# Designing a minibinder against a Streptomyces DUF7739 protein

The target is a DUF7739 domain-containing protein from Streptomyces.

Target sequence: MGINISHGSNPWGQERLSYTSHANLGKQIAHVLTSSDWRKIQHLFTGRLPDDLLISPAQAGQIADVFAKAAQHPKMPRDWADTVRRWSAAGYRASQNGEPWSWS

Starting binder sequence: MSPEIVAVIDELRRRIFAGDRRIGRAIERYLRELRRSRGRAALRAFRRFDRAFDRAADEAARRNPPQPEELRIQRIILRLLELLAAA

A model of the two together, with the target as the first chain:
């Protein structure tokens, strides 16, 4: 149906998109990243996610760094940048709190 | 229902219809039901609206990917959920 992104005990999710819009956002993110940075996160945007993808706190911090780079890029549209910045902040929170970061 | 929640529901309806009238028609009854709901029934009505919106948005994105407006609408939906959960 769509993607829900959360950490900690939050039954409602902290970020969300419809399935097709999530894939479209992934294309925009890929457009503004180097191939090396894109490879670090492409599994979140290509194909179907496992039912309960849990990202370790260490990986969440690394992914948050990549999202921060994408959000700062001059060619990232403003509306997309706001969302990617929130996703980066969520990954950093998961990392800092030692919590798994859930993508479902 | 608080005036703040009603205002967010009304803004949400306006933006959804402005972005895609098919989406608007698909979710209009769910927003009306939500607007009239109280207490725990409001969260259940929100879930029904939320599922209907996701389905309609996914279909619309396949036809004509109106990407930036969905991002704004999703943020408003999360704001509405926060207000409903706090009430």
């Amino acid at each position: 149906m769509g993607i829900n992104i959360s950490h900690g005990s939050n039954p409602w999710g902290q970020e969300r998109l419809s399935y097709t819009s999530h894939a479209n956002l992934g294309k925009q993110i890929a457009h503004v990243l180097t191939s090396s940075d894109w490879r670090k996160i492409q599994h979140l945007f290509t194909g179907r996610l496992p039912d309960d993808l849990l990202i370790s706190p260490a990986q969440a911090g690394q992914i948050a760094d990549v999202f921060a780079k994408a959000a700062q890029h001059p060619k990232m549209p403003r509306d997309w940048a706001d969302t990617v910045r929130r996703w980066s902040a969520a990954g950093y929170r998961a990392s800092q709190n030692g919590e798994p970061w859930s993508w479902s | 229902m608080s005036p703040e929640i009603v205002a967010v529901i009304d803004e949400l309806r306006r933006r959804i219809f402005a972005g895609d009238r098919r989406i608007g028609r698909a979710i209009e009854r769910y927003l009306r039901e939500l607007r009239r709901s109280r207490g725990r029934a409001a969260l259940r009505a929100f879930r029904r609206f939320d599922r209907a919106f996701d389905r309609a948005a996914d279909e619309a994105a396949r036809r004509n990917p109106p990407q930036p407006e969905e991002l704004r609408i999703q943020r408003i939906i999360l704001r509405l959920l926060e207000l409903l959960a706090a009430a």

Nothing here comes from experiment: the structures and the effects on binding are all computational predictions.

## Helix 3 and the loop that follows

The first candidate combines L43A and D58E in the binder's helix 3 with E70R in helix 4, and computed binding goes down. The swaps trim a hydrophobic side chain, lengthen an acid and reverse a charge. Neither this candidate nor the starting design docks convincingly, so no contacts explain the drop. The starting design stays as the template, the best design so far, on which the next candidate is built.

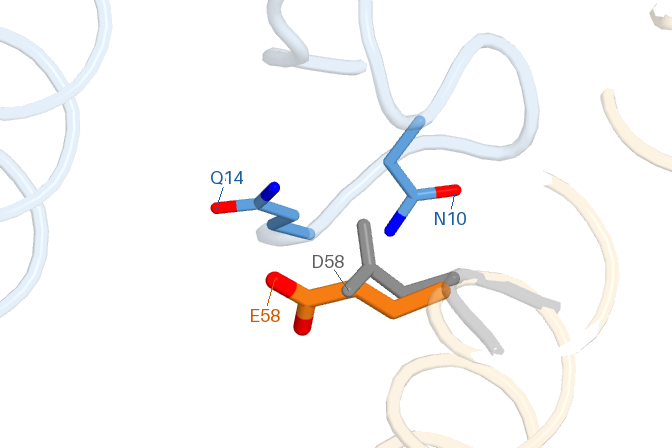
Binder swap D58E near target N10 and Q14, with the old binder overlaid on the new pose, the old side chain gray, the new one orange and target residues blue. Dashes in these pictures mark polar contacts in a single prediction; the discussion ignores those that don't recur across predictions.

Q67D, in the loop between helices 3 and 4, is predicted to impair binding. A neutral amide becomes a shorter acid, but with the binder's placement still uncertain, the loss cannot be tied to any target residue.

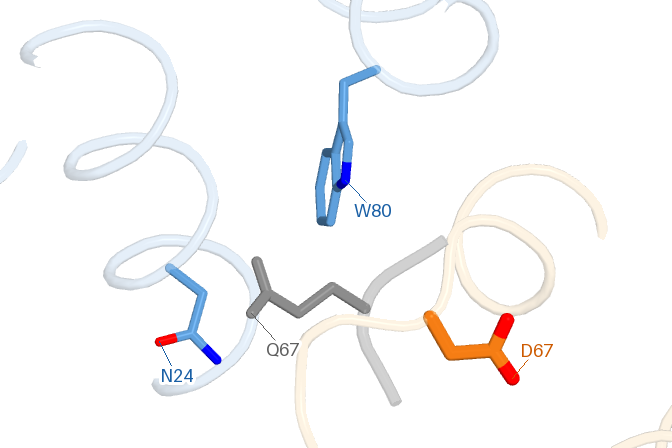
Binder swap Q67D, with target N24 and W80.

With A61S in helix 3 and R72E and I77V in helix 4, predicted affinity decreases. Again there is no reliable interface to read, and the added hydroxyl, reversed charge and smaller hydrophobe cannot be judged separately. The template stays.

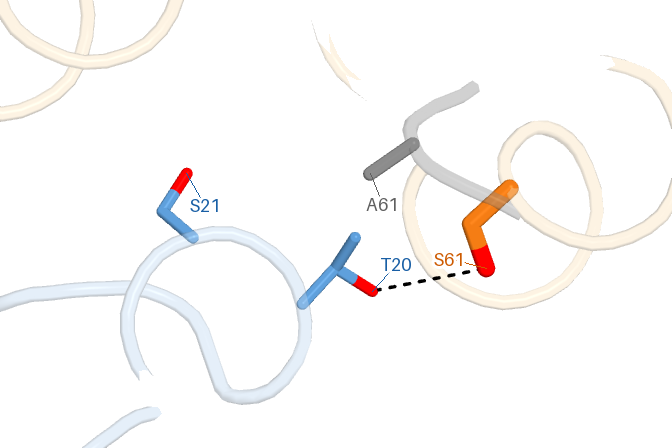
Binder swap A61S, with target T20 and S21.

P68W, in the loop, is predicted to improve binding. The binder now settles into a credible pose, although the tryptophan makes no consistent contact with the target. Removing proline may let the loop arrange the flanking helices differently, but the contacts do not establish that. This candidate becomes the template.

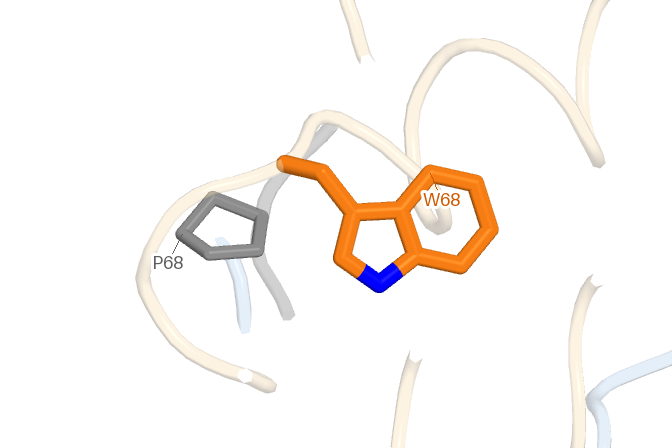
Binder swap P68W, with the old binder overlaid on the new pose and no target residue near enough to draw.

## Helices 3 and 4 along the target strand

D54I, in helix 3, leaves computed binding about the same. The aspartate rests against target M1 and forms a salt bridge with target R16. Isoleucine gives up that bridge and lies against target M1, L17 and S18. Elsewhere, binder L43, Q74 and I77 lose their packing on target W12, L17 and R16, respectively, and binder R72 comes near the like charge of target R78. The new packing may roughly offset these costs, and the swap is not kept.

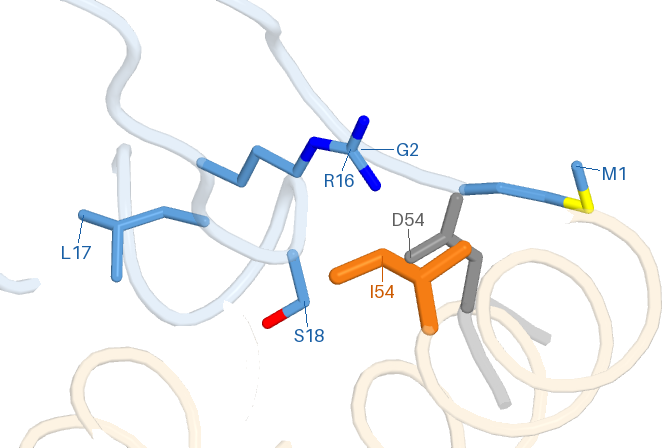
Binder swap D54I among target M1, G2, R16, L17 and S18.

The candidate carrying R75E, in helix 4, is inferior by the score. The arginine pairs with target E15 while leaning on the similarly charged target R86. Glutamate turns that apparent repulsion into a salt bridge, but loses the E15 partner. Binder Q74 also loses its hydrogen bond to target R16, and binder L43 and I77 lose packing, though binder L71 gains contact with target L17. Fixing one charge pair seems to cost more than it returns, so R75 stays.

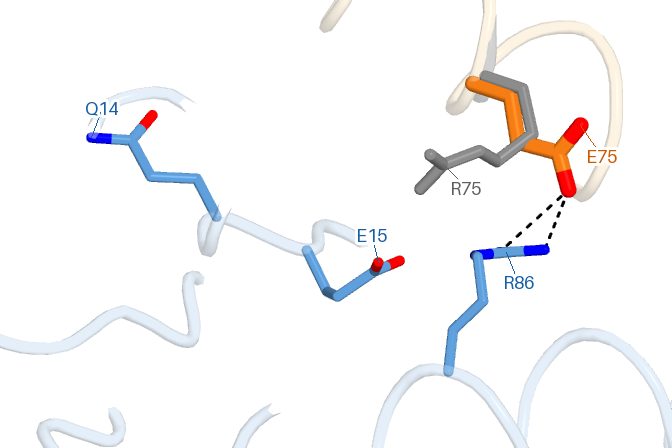
Binder swap R75E, with target Q14, E15 and R86.

D50S and D58S in helix 3 come with Q74M in helix 4, and predicted affinity decreases sharply. In the template, D50 forms a salt bridge with target R16, D58 hydrogen-bonds to the backbone and side chain of target T20, and Q74 hydrogen-bonds to target R16. Serine lacks aspartate's reach and charge, and methionine lacks glutamine's amide. The candidate has no dependable pose, plausibly because several polar anchors go at once.

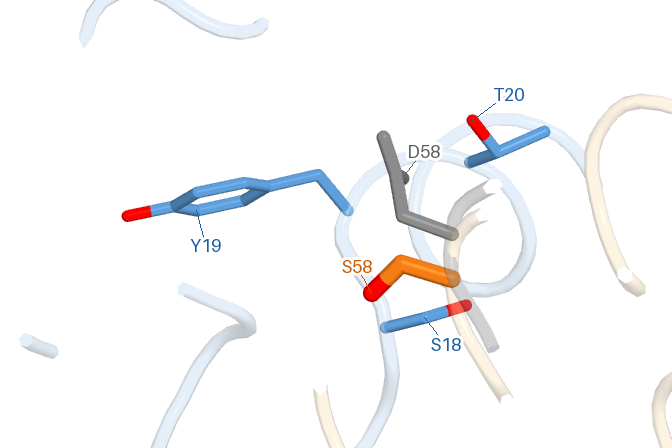
Binder swap D58S near target S18, Y19 and T20, with the candidate overlaid on the template's pose.

Q74D alone is predicted to diminish binding greatly. The glutamine lies along target R16 and L17 and hydrogen-bonds to the arginine, whereas with aspartate the binder cannot be placed reliably. An acid beside an arginine looks attractive, but this site appears to depend on glutamine's combination of length and amide chemistry. The template keeps Q74.

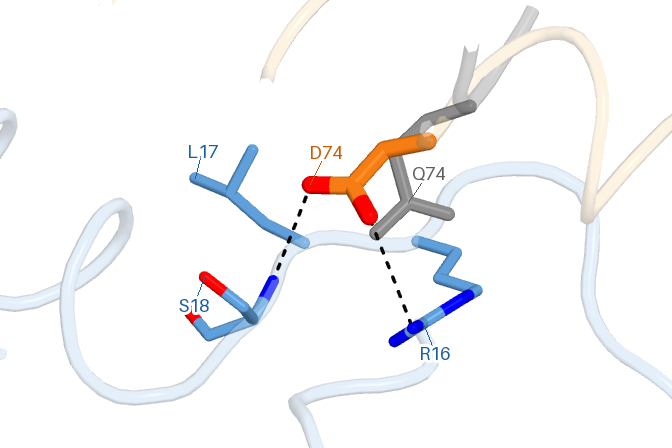
Binder swap Q74D beside target R16, L17 and S18.

When F53Y and R62L in helix 3 join E70D and R72K in helix 4, computed binding goes down steeply. Binder F53 and R72 only graze target R16 and D79, respectively, while R62 rests on target T20. Binder E70 is more engaged, hydrogen-bonding to the backbone of target S18 and the hydroxyls of target S18 and S21. Shortening it could break that network and explain why docking becomes uncertain, but no swap is isolated here.

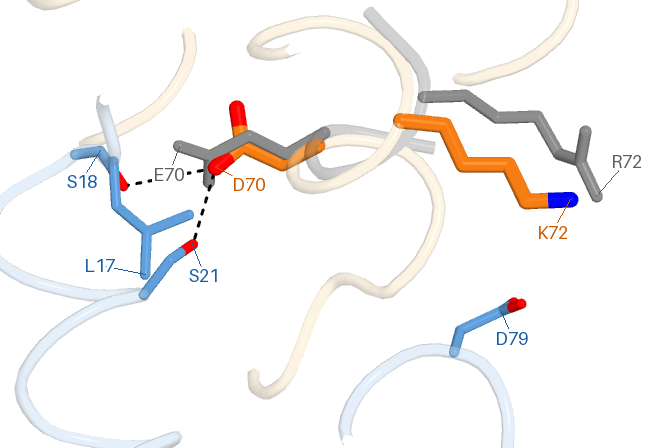
Binder swaps E70D and R72K, with target L17, S18, S21 and D79.

A57L and D58R in helix 3, together with A85R in helix 4, are predicted to impair binding severely. The template's A57 just brushes target S18, and A85 does the same at target W12, so larger residues might crowd those spots. Arginine at binder position 58 also cannot accept hydrogen bonds from target T20 as a carboxylate can. Any of these could account for the loss of a defined pose.

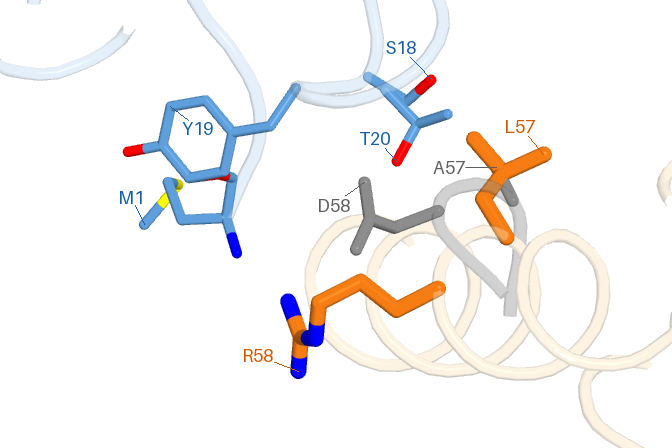
Binder swaps D58R and A57L near target M1, S18, Y19 and T20, with the candidate overlaid on the template's pose.

The candidate with R47I and R62N in helix 3 and L78K in helix 4 is far inferior by the score. Before the swaps, R47 touches target W12, R62 touches target T20, and L78 covers the target strand from Q14 to R16. Afterward, no trustworthy pose remains. Lysine would bring a positive charge into a packed site beside target R16, a reasonable suspect, though both lost arginines may matter too.

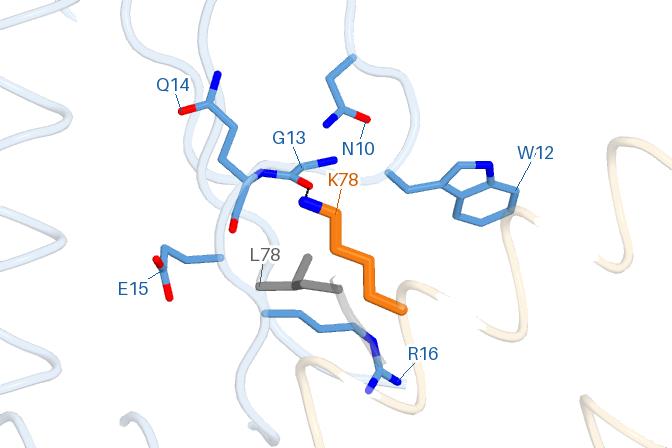
Binder swap L78K, with target W12, Q14, E15 and R16 among the residues drawn.

With D58Q, R62H and Q74L, predicted affinity decreases by a wide margin. The swaps alter both binder residues that hold target T20 and remove the amide that hydrogen-bonds to target R16, and the docking is again unresolved. This fits a need for polar anchors on both helices, without showing which swap costs most. The template still carries only P68W.

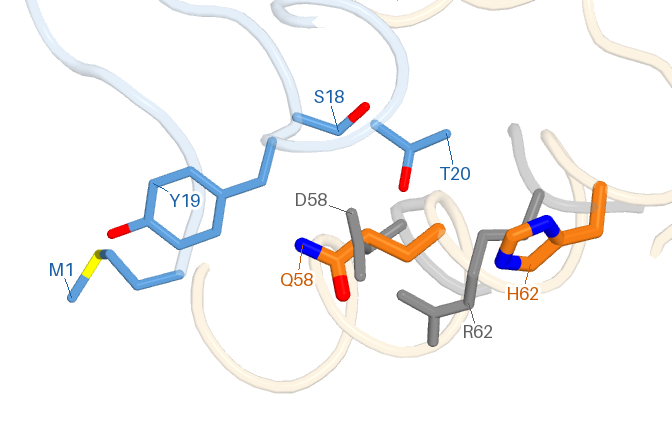
Binder swaps D58Q and R62H near target M1, S18, Y19 and T20, with the candidate overlaid on the template's pose.

## The loop and its flanking helices

F17Y and G19Y in helix 1, I23V in helix 2 and L71P in helix 4 are together predicted to boost binding. Of these positions, only 71 contacts the target consistently: leucine sits against target D79 and W80, while proline sits against target L17 and T83. Proline is often tolerated in a helix's first turn and may help set the adjoining loop.

Binder W68 gains a hydrogen bond to target D79, and binder E70 and L78 gain packing on target S18 and W12, respectively. Meanwhile binder L43 and R47 leave target W12, and Q74 leaves target L17. Proline is a tempting explanation, but the other swaps could act through the fold. All four pass into the template.

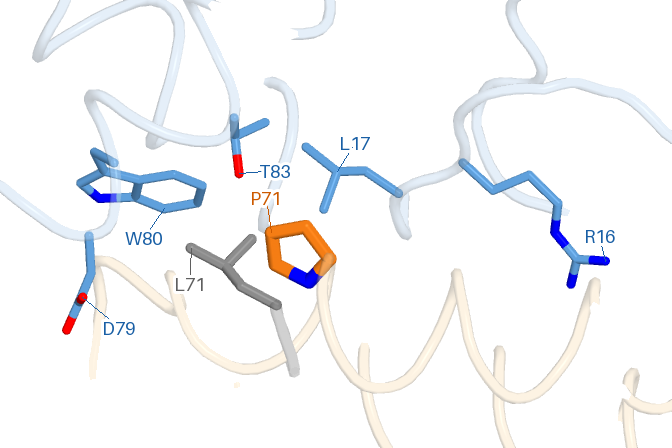
Binder swap L71P among target R16, L17, D79, W80 and T83.

The next candidate brings together I27V in helix 2, D54I in helix 3 and P66F in the loop, and computed binding goes up. In this template, D54 touches target M1 and hydrogen-bonds to the backbone of target G2, with no salt bridge to lose. Isoleucine packs against target M1, G2 and S18. Binder V27 has no lasting target contact, and F66 only skims target W80.

Binder W68 now nestles against target L17, S21 and L25, a largely nonpolar site that suits an indole ring. It loses its hydrogen bond to target D79, binder R72 loses a salt bridge to that same residue, and P71 leaves target T83. Since D54I alone makes little difference on the earlier template, the gain may reflect its companions or its changed surroundings. All three swaps are carried forward.

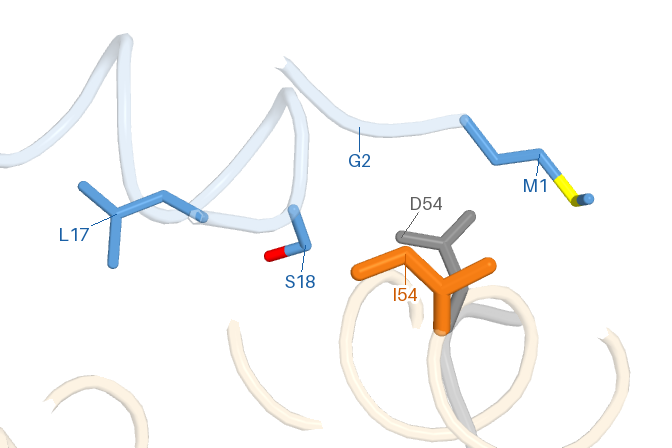
Binder swap D54I, with target M1, G2, L17 and S18.

D58E in helix 3, W68S in the loop and L78Y in helix 4 are predicted to diminish binding drastically. The tryptophan spans target L17, S21, L25, D79, W80 and T83 and hydrogen-bonds to T83, while serine reaches only W80. Tyrosine at binder position 78 keeps target W12 but loses the leucine's contacts with target Q14 and R16. Binder E58 preserves the hydrogen bonds to target Y19 and T20, so lost packing at 68 and 78 seems the likelier cause. The template is unchanged.

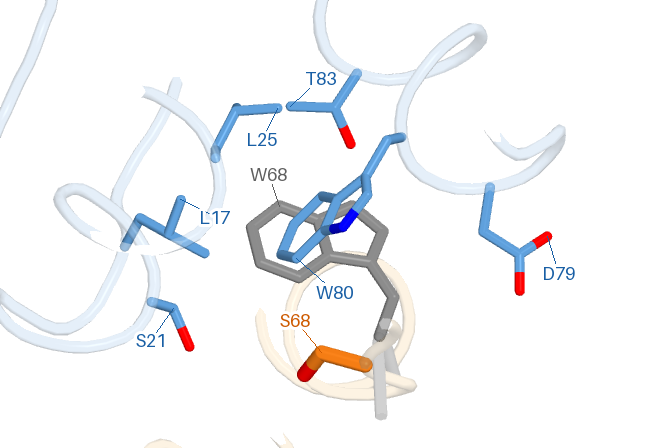
Binder swap W68S among target L17, S21, L25, D79, W80 and T83.

Combining D50E in helix 3 with R75E and A85V in helix 4 decreases predicted affinity. Locally, each looks reasonable: E50 keeps the salt bridge to target R16, E75 replaces repulsion from target R86 with a salt bridge, and V85 makes fuller contact with target W12. Yet binder Q74 loses its hydrogen bond to target R16, just as it does with R75E alone. That shared loss may explain both results, and these swaps are dropped.

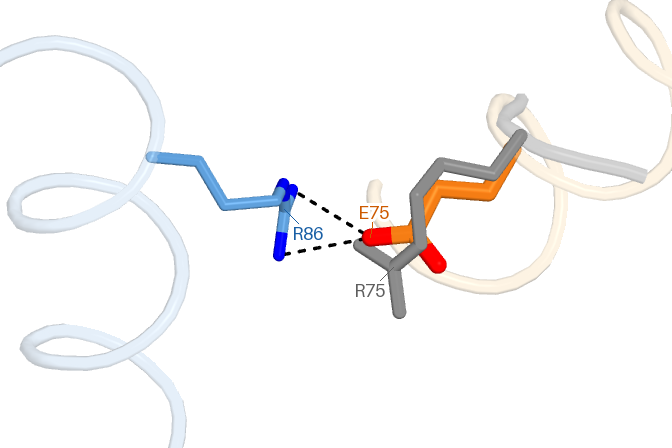
Binder swap R75E beside target R86.

## The whole interface

The best design overall carries F17Y, G19Y, I23V, I27V, D54I, P66F, P68W and L71P. It is far superior to the start by the score, and its interface is confidently predicted.

Final binder sequence: MSPEIVAVIDELRRRIYAYDRRVGRAVERYLRELRRSRGRAALRAFRRFDRAFIRAADEAARRNPFQWEEPRIQRIILRLLELLAAA

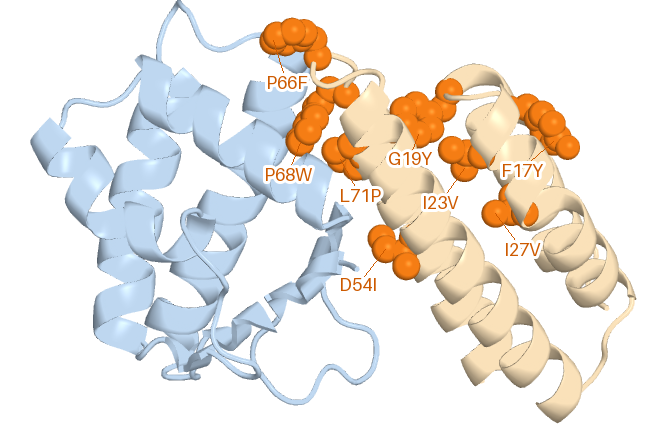
The final complex, with the target pale blue, the binder pale orange and side chains that differ from the start as orange spheres.

The predictions favor a binder with polar anchors along the target from R16 to S21. Binder D50 and Q74 hold target R16 with an acid and an amide, D58 offers a carboxylate to target Y19 and T20, and E70 offers another to target S18 and S21. Of these, only Q74 is tested alone.

Around those anchors, the favored design supplies nonpolar packing: a large aromatic at binder position 68 between target L17, L25 and W80, proline at 71 against target L17, isoleucine at 54 over the target's N terminus, and leucines at 78 and 81 against target W12. Binder A61 and R62 cover target T20.

The predictions argue against replacing binder Q74 with a short acid, or reversing the charge of R75 merely to pair it with target R86. More tentatively, since those swaps come in groups, they disfavor removing the acid at binder position 58, shortening E70, shrinking W68, or putting a charged or bulkier residue in place of L78.